# An antibody Fv against a DUF1311 protein

## The starting design

The target is a DUF1311 domain-containing protein from Candidatus Melainabacteria bacterium.

Target sequence: MSDRSCSPAQIDAIATQLNAGNRDASNRLINECTLNLPGATQYFNDFRQNGEAILNGDPAATQRSEGIFRELANQERQLWSSMRDAANNRNPNGLCKMEIVEDAQAGPRINLTGDKCN

Starting Fv: VH: QVQLVESGGGVVQPGRSLRLSCAASGFNFRGSFMHWVRQAPGKGLEWVAIIVNFGPNTYYADSVKGRFTISRDNSKNTLHLQMNSLRAEDTAIYYCARSHYGDANYRSYFVLDVWGQGTTVTVSS VL: QSVLTQPPSVSEAPRQRVTISCSGSSSNIGSNDVNWYQQFPGKAPKLLIYYDNKRPSGVSDRFSGSKSGTSASLAISGLQSEDEAYYYCAAKEKGKVVLVFGGGTKLTVL

Here is the predicted structure of the unmutated complex.
């Protein structure tokens, strides 16, 4: 894994903030870790090099961009599941509960719940 | 519930700068394309800028190119518009808008399916 | 002024049908999808029609879109007073990363 990957220590930090009920700190750390995925870097670089072709609907460019995005979405699901499992293993009664919500149009996202998830 | 809320509008003198913000909730912000669209008093809609999902690819209308910068903070789920060298013709309500990314093909890139309520910028001497 | 040309206003009696035209060129409507937005006074625009003729969830089937060549139309049947609003067409320019809007049409229900 490159130094842009989410490390075990970063997952530990996220689990700690989730269990402590710190919504904003949890979201920030989750987002930062998610943006370091190899698929995110690949998607970013593809747009930097080919963004006009992609946005103008070039068939090869859009097909490539969609494939990279699907791989990124798979990496996101795997990473977020690891974060959720780490938090639950430390404290199944933690103050923020991490939920992965699928949206047919917008794709997966994180939802943080709990009466004391502040 | 999907929501976009703009802030940061105000009254400024020509040549000055202003920074707008748009807070997003209820959807995959980092995975969505985000836009600014403006509407001058009594006039129609004018597209201003787009930032692709994840950033940093940005594109601008000719009328603002070189003066405005769209950006996003995916850790805070916020969109920004830095407006420099403001002119009287920049006076408008500024809307942030989402284009649907999801599983849709490139046809959705410029379909503005969610809009904020707008923030007003007045540039006057 | 506007790249896409719409009539400034249209009017029709309740329960009748009205069409709003949007005229462009081969570089926009002729090459890319047309979307339509509804805007009530003092409110933000709302997506009404996308991909030329598709309705988002929650939009009445009284609204329909069509496109022929470099022109598009929004049709509203069974007109109601709550349809009074501004309507904007929009399309992407070919070969550019630019979205263009029509000048808007004010619909009045008489």
């Amino acid at each position: 894994m490159s130094d842009r990957s989410c490390s075990p220590a970063q997952i530990d930090a996220i689990a700690t903030q989730l269990n402590a009920g710190n919504r904003d700190a949890s979201n920030r750390l989750i987002n930062e870790c998610t943006l370091n995925l190899p698929g995110a870097t690949q998607y970013f670089n593809d747009f930097r090099q080919n963004g006009e072709a992609i946005l103008n609907g070039d068939p090869a460019a859009t097909q490539r961009s969609e494939g990279i995005f699907r791989e990124l979405a798979n990496q996101e699901r795997q990473l977020w599941s690891s974060m959720r499992d780490a938090a639950n293993n430390r404290n199944p009664n933690g103050l923020c509960k991490m939920e992965i919500v699928e949206d047919a149009q917008a794709g997966p996202r994180i939802n943080l719940t709990g009466d004391k998830c502040n | 519930q999907v929501q976009l809320v703009e802030s940061g509008g105000g009254v400024v003198q020509p040549g000055r700068s202003l920074r707008l913000s748009c807070a997003a909730s209820g959807f995959n912000f980092r995975g969505s394309f985000m836009h600014w669209v403006r509407q001058a008093p009594g006039k129609g809609l004018e597209w201003v800028a787009i930032i692709v999902n994840f950033g940093p690819n940005t594109y601008y209308a000719d009328s603002v190119k070189g003066r405005f910068t769209i950006s996003r903070d995916n850790s805070k789920n916020t969109l920004h518009l830095q407006m420099n060298s403001l002119r009287a013709e920049d006076t408008a309500i500024y809307y942030c808008a989402r284009s649907h990314y999801g599983d849709a093909n490139y046809r959705s890139y410029f379909v503005l399916d969610v809009w904020g309520q707008g923030t007003t910028v007045t540039v006057s001497s | 002024q506007s790249v896409l040309t719409q009539p400034p206003s249209v009017s029709e009696a309740p329960r009748q049908r009205v069409t709003i035209s949007c005229s462009g060129s081969s570089s926009n409507i002729g090459s890319n999808d047309v979307n339509w937005y509804q805007q009530f006074p003092g409110k933000a625009p709302k997506l009404l029609i996308y991909y030329d003729n598709k309705r988002p969830s929650g939009v009445s089937d009284r609204f329909s879109g069509s496109k022929s060549g470099t022109s598009a139309s929004l049709a509203i049947s069974g007109l109601q007073s709550e349809d009074e609003a501004y309507y904007y067409c929009a399309a992407k320019e070919k070969g550019k990363v630019v979205l263009v809007f029509g000048g808007g049409t004010k619909l009045t229900v008489l």

All structures and binding effects described here are computed, not measured. Numbering is sequential along each chain. Binder residues are marked HC (heavy chain) or LC (light chain), and unmarked residues belong to the target.

The Fv sits on a mostly helical surface. HC Phe33, HC Val52 and HC Phe54 cover a hydrophobic patch that includes Tyr43, Phe47, Leu55 and Leu72. On one side, HC Arg30 forms a salt bridge with Glu76. On the other, CDR-L3 hydrogen-bonds to Asn56, and LC Val97 rests against Leu55.

## The heavy chain around Phe47 and Leu55

Trial 1, HC Phe33Ile, is predicted to be tolerated, with essentially no change. The phenyl ring lies against Phe47 and Leu55, whereas isoleucine makes no lasting contact. Neighbouring residues also cover both, which may make the ring dispensable. The starting design stays.

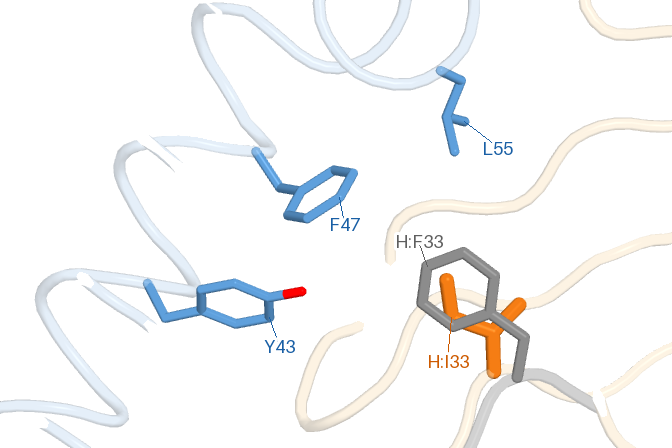
HC Phe33Ile near Tyr43, Phe47 and Leu55, with the old side chain gray, the new one orange and target residues blue. The close-ups each come from a single predicted structure, whose polar contacts are dashed; a bond that most other predictions lack is treated as absent in the text.

In trial 2, HC Val52Trp + HC Tyr101Ile, the modelled interaction gets much weaker, and no reliable pose emerges. HC Val52 fits against Phe47 and Leu55, while HC Tyr101 only grazes Gln105. An indole may be too large for the valine's space, but either mutation could be responsible.

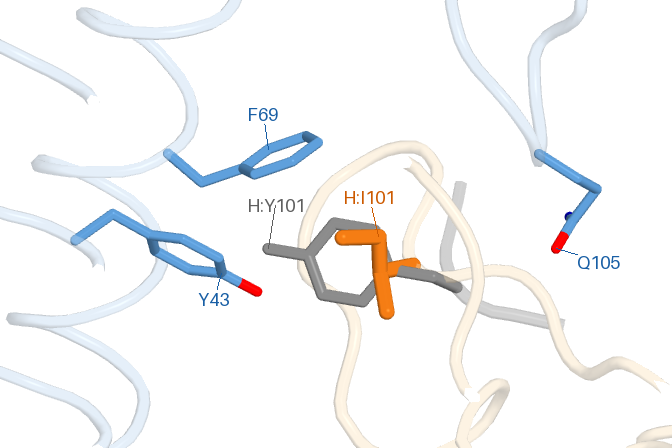
HC Tyr101Ile with Tyr43, Phe69 and Gln105.

## CDR-H3 and its neighbouring loops

Trial 3, HC Gly31His + HC Tyr106Gln, is predicted to be advantageous. The glycine has no steady contact, but histidine packs against Phe69 and Glu76 and hydrogen-bonds to Glu76 and the Ala106 backbone. HC Gln106 keeps the tyrosine's contact with Gly57 but not Thr62. Elsewhere, HC Tyr101 gains hydrogen bonds to Ser65. An imidazole suits a site that is part aromatic and part polar, although its contribution is not isolated. Both mutations are carried forward.

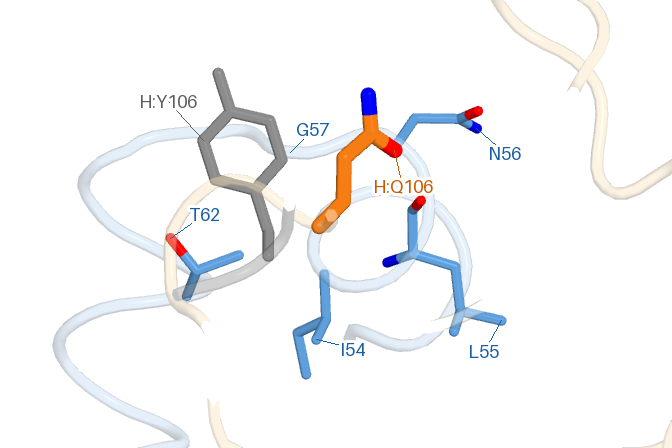
HC Tyr106Gln beside Ile54, Leu55, Asn56, Gly57 and Thr62.

With HC Tyr59Trp + HC Ala104Trp, trial 4 is expected to be a weaker binder than the best design so far. HC Trp59 keeps Leu55 but trades Glu52 for Gly51. HC Trp104 reaches Phe69 and gives up the alanine's backbone hydrogen bond to Glu66. HC Tyr101 also loses Tyr43 and Ser65, suggesting that the added bulk unsettles CDR-H3.

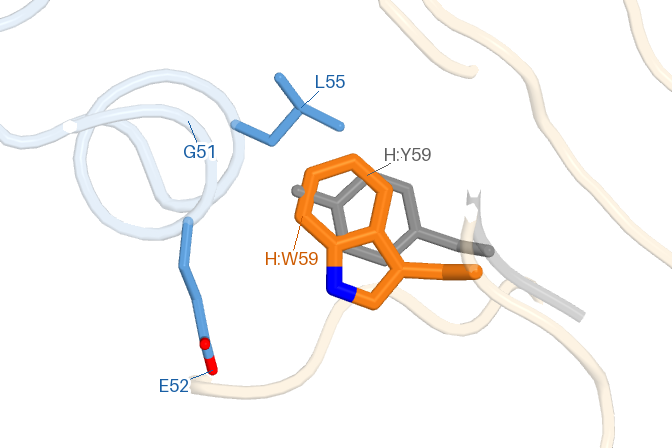
HC Tyr59Trp with Gly51, Glu52 and Leu55.

The modelled interaction also gets weaker in trial 5, HC Tyr101Phe + HC Tyr109Trp. HC Tyr101 packs against Tyr43 and Phe69 and hydrogen-bonds to Ser65 and the Glu66 backbone. Phenylalanine retains only the Phe69 contact. HC Trp109 touches Ile54 and Leu55 just as tyrosine does, so the missing hydroxyl at HC position 101 is the likelier cause.

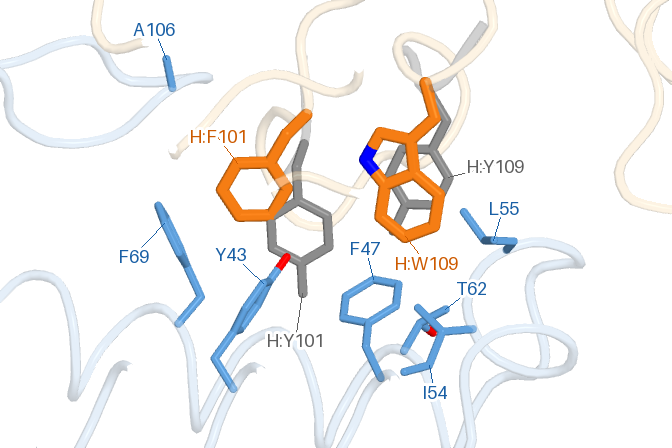
HC Tyr101Phe + HC Tyr109Trp among Tyr43, Phe47, Ile54, Leu55, Thr62 and Phe69.

## The CDR-H2 tip and CDR-L3

Trial 6, HC Asn53Val + HC Gly55Leu, is predicted to be severely damaging. Valine still packs against Tyr43 but loses the asparagine's hydrogen bond to it. Leucine, like the glycine, only brushes Phe44, while neighbouring HC Phe54 and HC Pro56 lose contacts. The turn may need glycine's backbone freedom or may dislike a beta-branched valine.

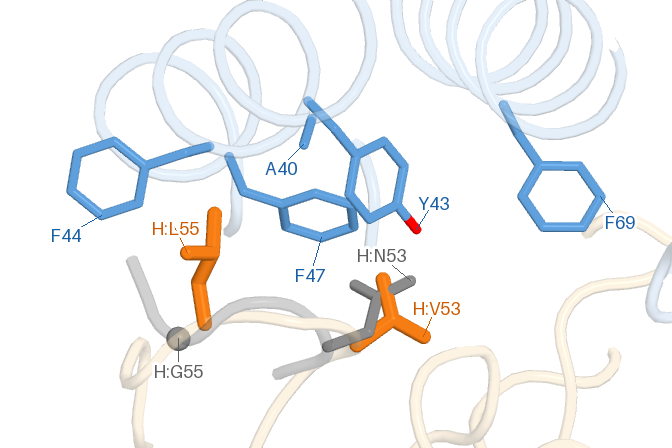
HC Asn53Val + HC Gly55Leu near Ala40, Tyr43, Phe44, Phe47 and Phe69.

HC Asn53Leu alone, in trial 7, makes the modelled interaction stronger. Like asparagine, leucine packs against Tyr43 and hydrogen-bonds to it, now through its backbone, and it also reaches Phe69. A nonpolar side chain of similar shape plausibly suits the space between these rings better than an amide. Although HC Arg30 and HC His31 shed some contacts, this becomes the best design so far.

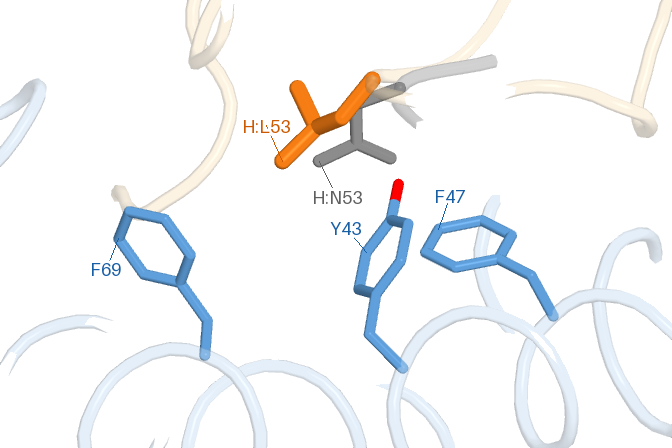
HC Asn53Leu with Tyr43, Phe47 and Phe69.

Trial 8, LC Val97Arg, is expected to be a much weaker binder. Arginine keeps the valine's packing against Glu52 and Leu55 and adds a salt bridge to Glu52. However, HC Leu53 loses its hydrogen bond to Tyr43, and HC Asn28 its bond to Ala106. Accommodating the longer side chain may disturb the heavy chain's fit.

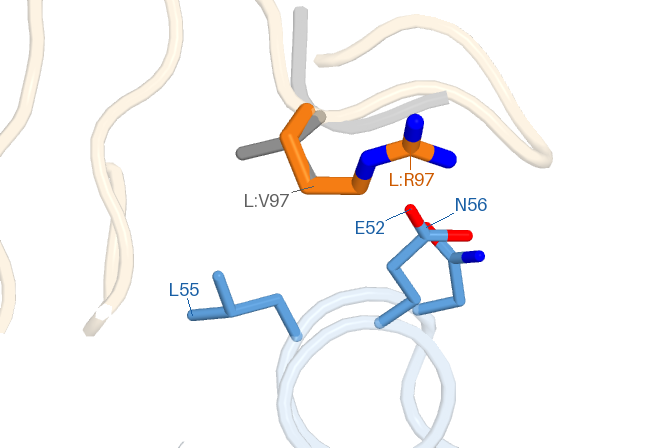
LC Val97Arg beside Glu52, Leu55 and Asn56.

HC Leu53Phe, in trial 9, is predicted to be very damaging. The ring preserves the leucine's contacts with Tyr43 and Phe69 and extends to Leu72. Meanwhile, HC Tyr101 and HC Tyr109 both lose Glu66. Phenylalanine probably overfills the site, gaining local contact at the expense of CDR-H3.

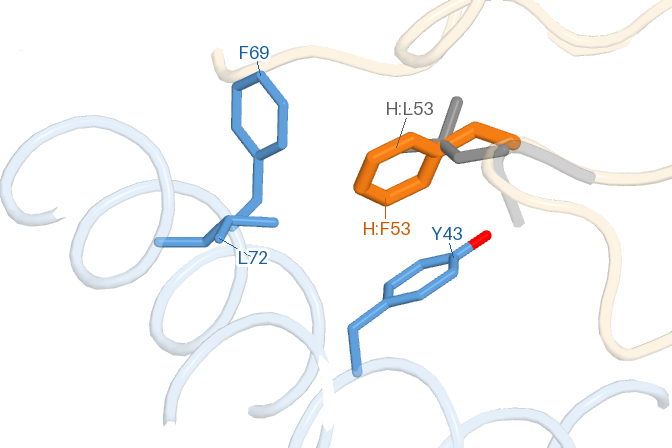
HC Leu53Phe with Tyr43, Phe69 and Leu72.

In trial 10, HC Gly55Tyr + HC Asn57Trp, the modelled interaction gets far weaker, and the Fv cannot be placed with confidence. Beforehand, HC Gly55 skims Phe44, and HC Asn57 packs against Phe47 and hydrogen-bonds to its backbone. Large aromatics may not fit in a turn so close to the helix, though their separate effects are unknown.

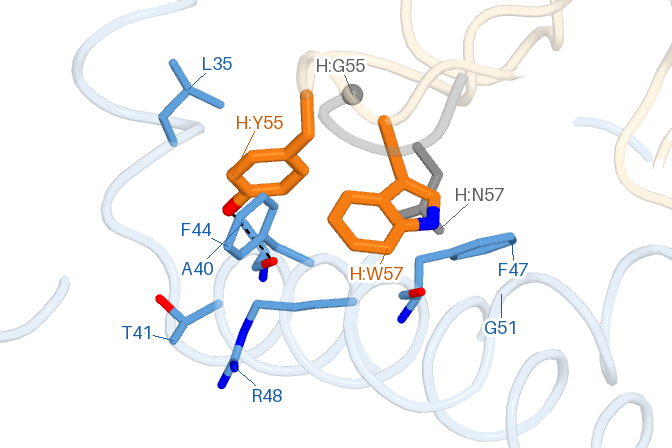
HC Gly55Tyr + HC Asn57Trp near Leu35, Ala40, Phe44, Phe47, Arg48 and Gly51.

## CDR-L3 and the heavy-chain rim

Trial 11, HC Phe27Tyr + LC Val97Lys, is expected to be a far weaker binder. Either ring at HC position 27 hardly touches Arg109. Lysine loses the valine's packing against Glu52 and Leu55 without finding another partner, and HC Tyr101 and HC Tyr109 lose Glu66. The lysine is the more obvious suspect, but it is not tried alone.

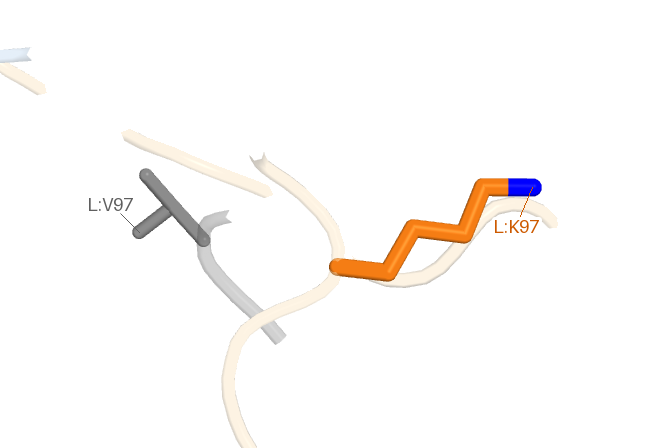
LC Val97Lys, with the old binder laid onto the new pose and no target residue close enough to draw.

HC Tyr59Ser + LC Lys92Arg, in trial 12, is predicted to be highly damaging and leaves the pose uncertain. Serine removes a ring that lies against Glu52 and Leu55. Arginine keeps the charge but alters the geometry of a lysine that packs against and hydrogen-bonds to Asn56. Either change could loosen this side of the interface.

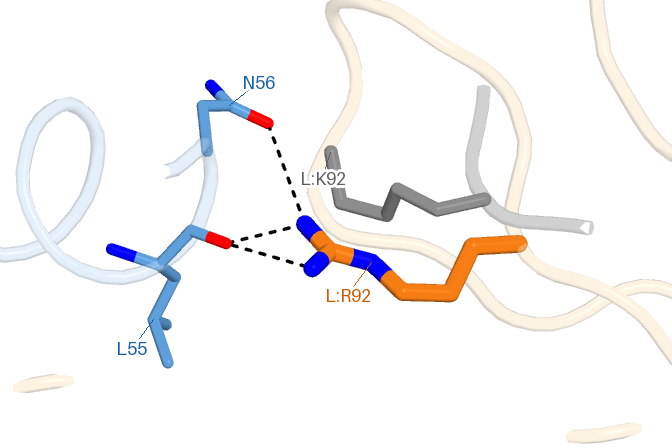
LC Lys92Arg with Leu55 and Asn56.

With LC Gly95Glu, trial 13, the modelled interaction weakens sharply, again without a dependable pose. The glycine makes only passing contact with Asn56, so lost contacts do not explain the result. The loop may need a backbone conformation that glycine adopts most easily.

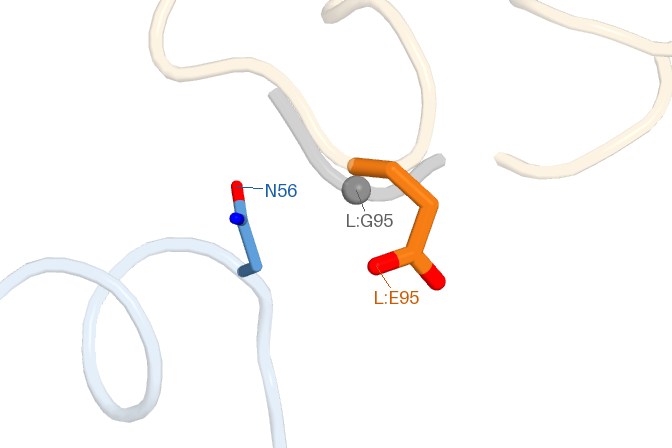
LC Gly95Glu next to Asn56.

Even the conservative LC Val97Leu of trial 14 is predicted to be strongly damaging. Leucine touches Glu52 and Leu55 as valine does, yet HC Leu53 loses Phe69 and HC Tyr101 loses Tyr43. Arginine, lysine and leucine are all longer than valine, so size or beta-branching may matter more here than charge.

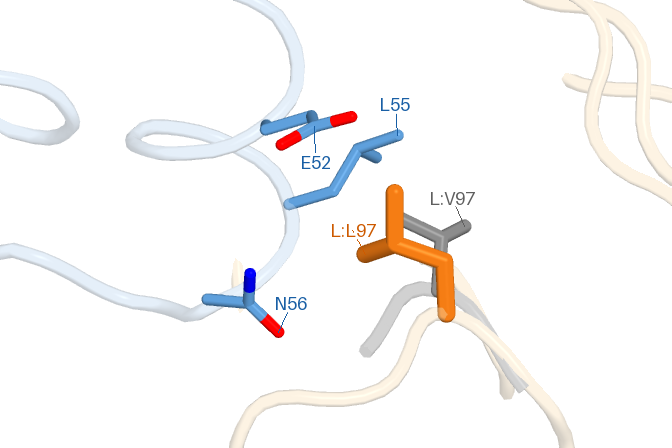
LC Val97Leu beside Glu52, Leu55 and Asn56.

Trial 15, HC Phe27Glu + HC Leu53Phe, is expected to be a much weaker binder, and the pose shifts. Where HC Phe27 only grazes Arg109, glutamate forms a salt bridge with Arg23 and contacts Ile110, Asn111 and Leu112. HC Phe53 leaves Tyr43 and Phe69 for Phe44, and HC His31 loses Phe69. The new rim contacts evidently do not compensate for a mutation already predicted to be damaging alone.

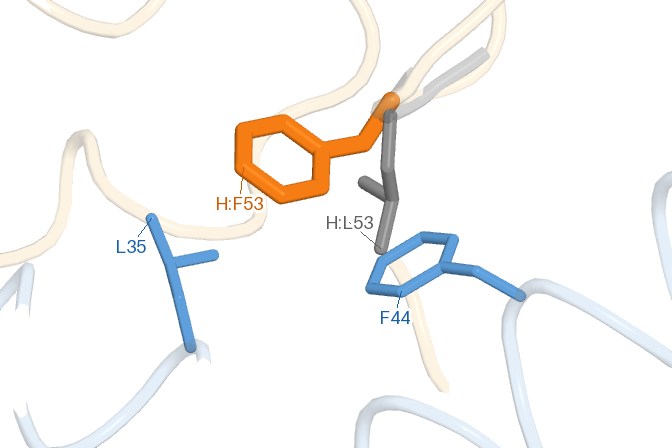
HC Leu53Phe with Leu35 and Phe44, the old binder laid onto the new pose.

## The resulting complex

The best design overall comes from trial 7 and carries HC Gly31His + HC Asn53Leu + HC Tyr106Gln. It is expected to be a much stronger binder than the start, and its interface is modelled with confidence.

Final Fv: VH: QVQLVESGGGVVQPGRSLRLSCAASGFNFRHSFMHWVRQAPGKGLEWVAIIVLFGPNTYYADSVKGRFTISRDNSKNTLHLQMNSLRAEDTAIYYCARSHYGDANQRSYFVLDVWGQGTTVTVSS VL: QSVLTQPPSVSEAPRQRVTISCSGSSSNIGSNDVNWYQQFPGKAPKLLIYYDNKRPSGVSDRFSGSKSGTSASLAISGLQSEDEAYYYCAAKEKGKVVLVFGGGTKLTVL

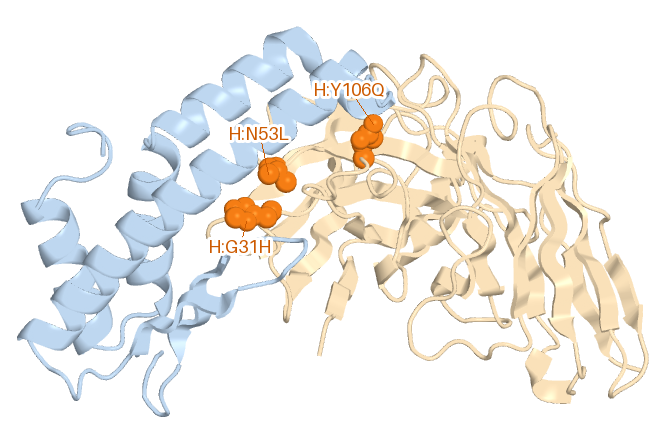
The whole final complex, with the target pale blue, the binder pale orange and side chains that differ from the start as orange spheres.

## What the target wants

The predictions favor closely fitting hydrophobic groups on Tyr43, Phe47, Leu55 and Phe69. Leucine is preferred at HC position 53, alongside the retained HC Val52, HC Phe54 and HC Tyr59. Valine is preferred at LC position 97, while HC position 33 accepts phenylalanine or isoleucine.

Around this core, they favor side chains that both pack and hydrogen-bond: HC His31, introduced together with HC Gln106, at Glu76 and the Ala106 backbone, and HC Tyr101 at Ser65. HC Arg30 pairs with Glu76 and LC Lys92 with Asn56, though neither is tested alone.

The changes to avoid are replacing LC Gly95 or, less certainly, HC Gly55, lengthening LC Val97, and crowding CDR-H2 with more large aromatics. In these models, an extra salt bridge or hydrophobic contact does not pay when the rest of the interface loses its fit.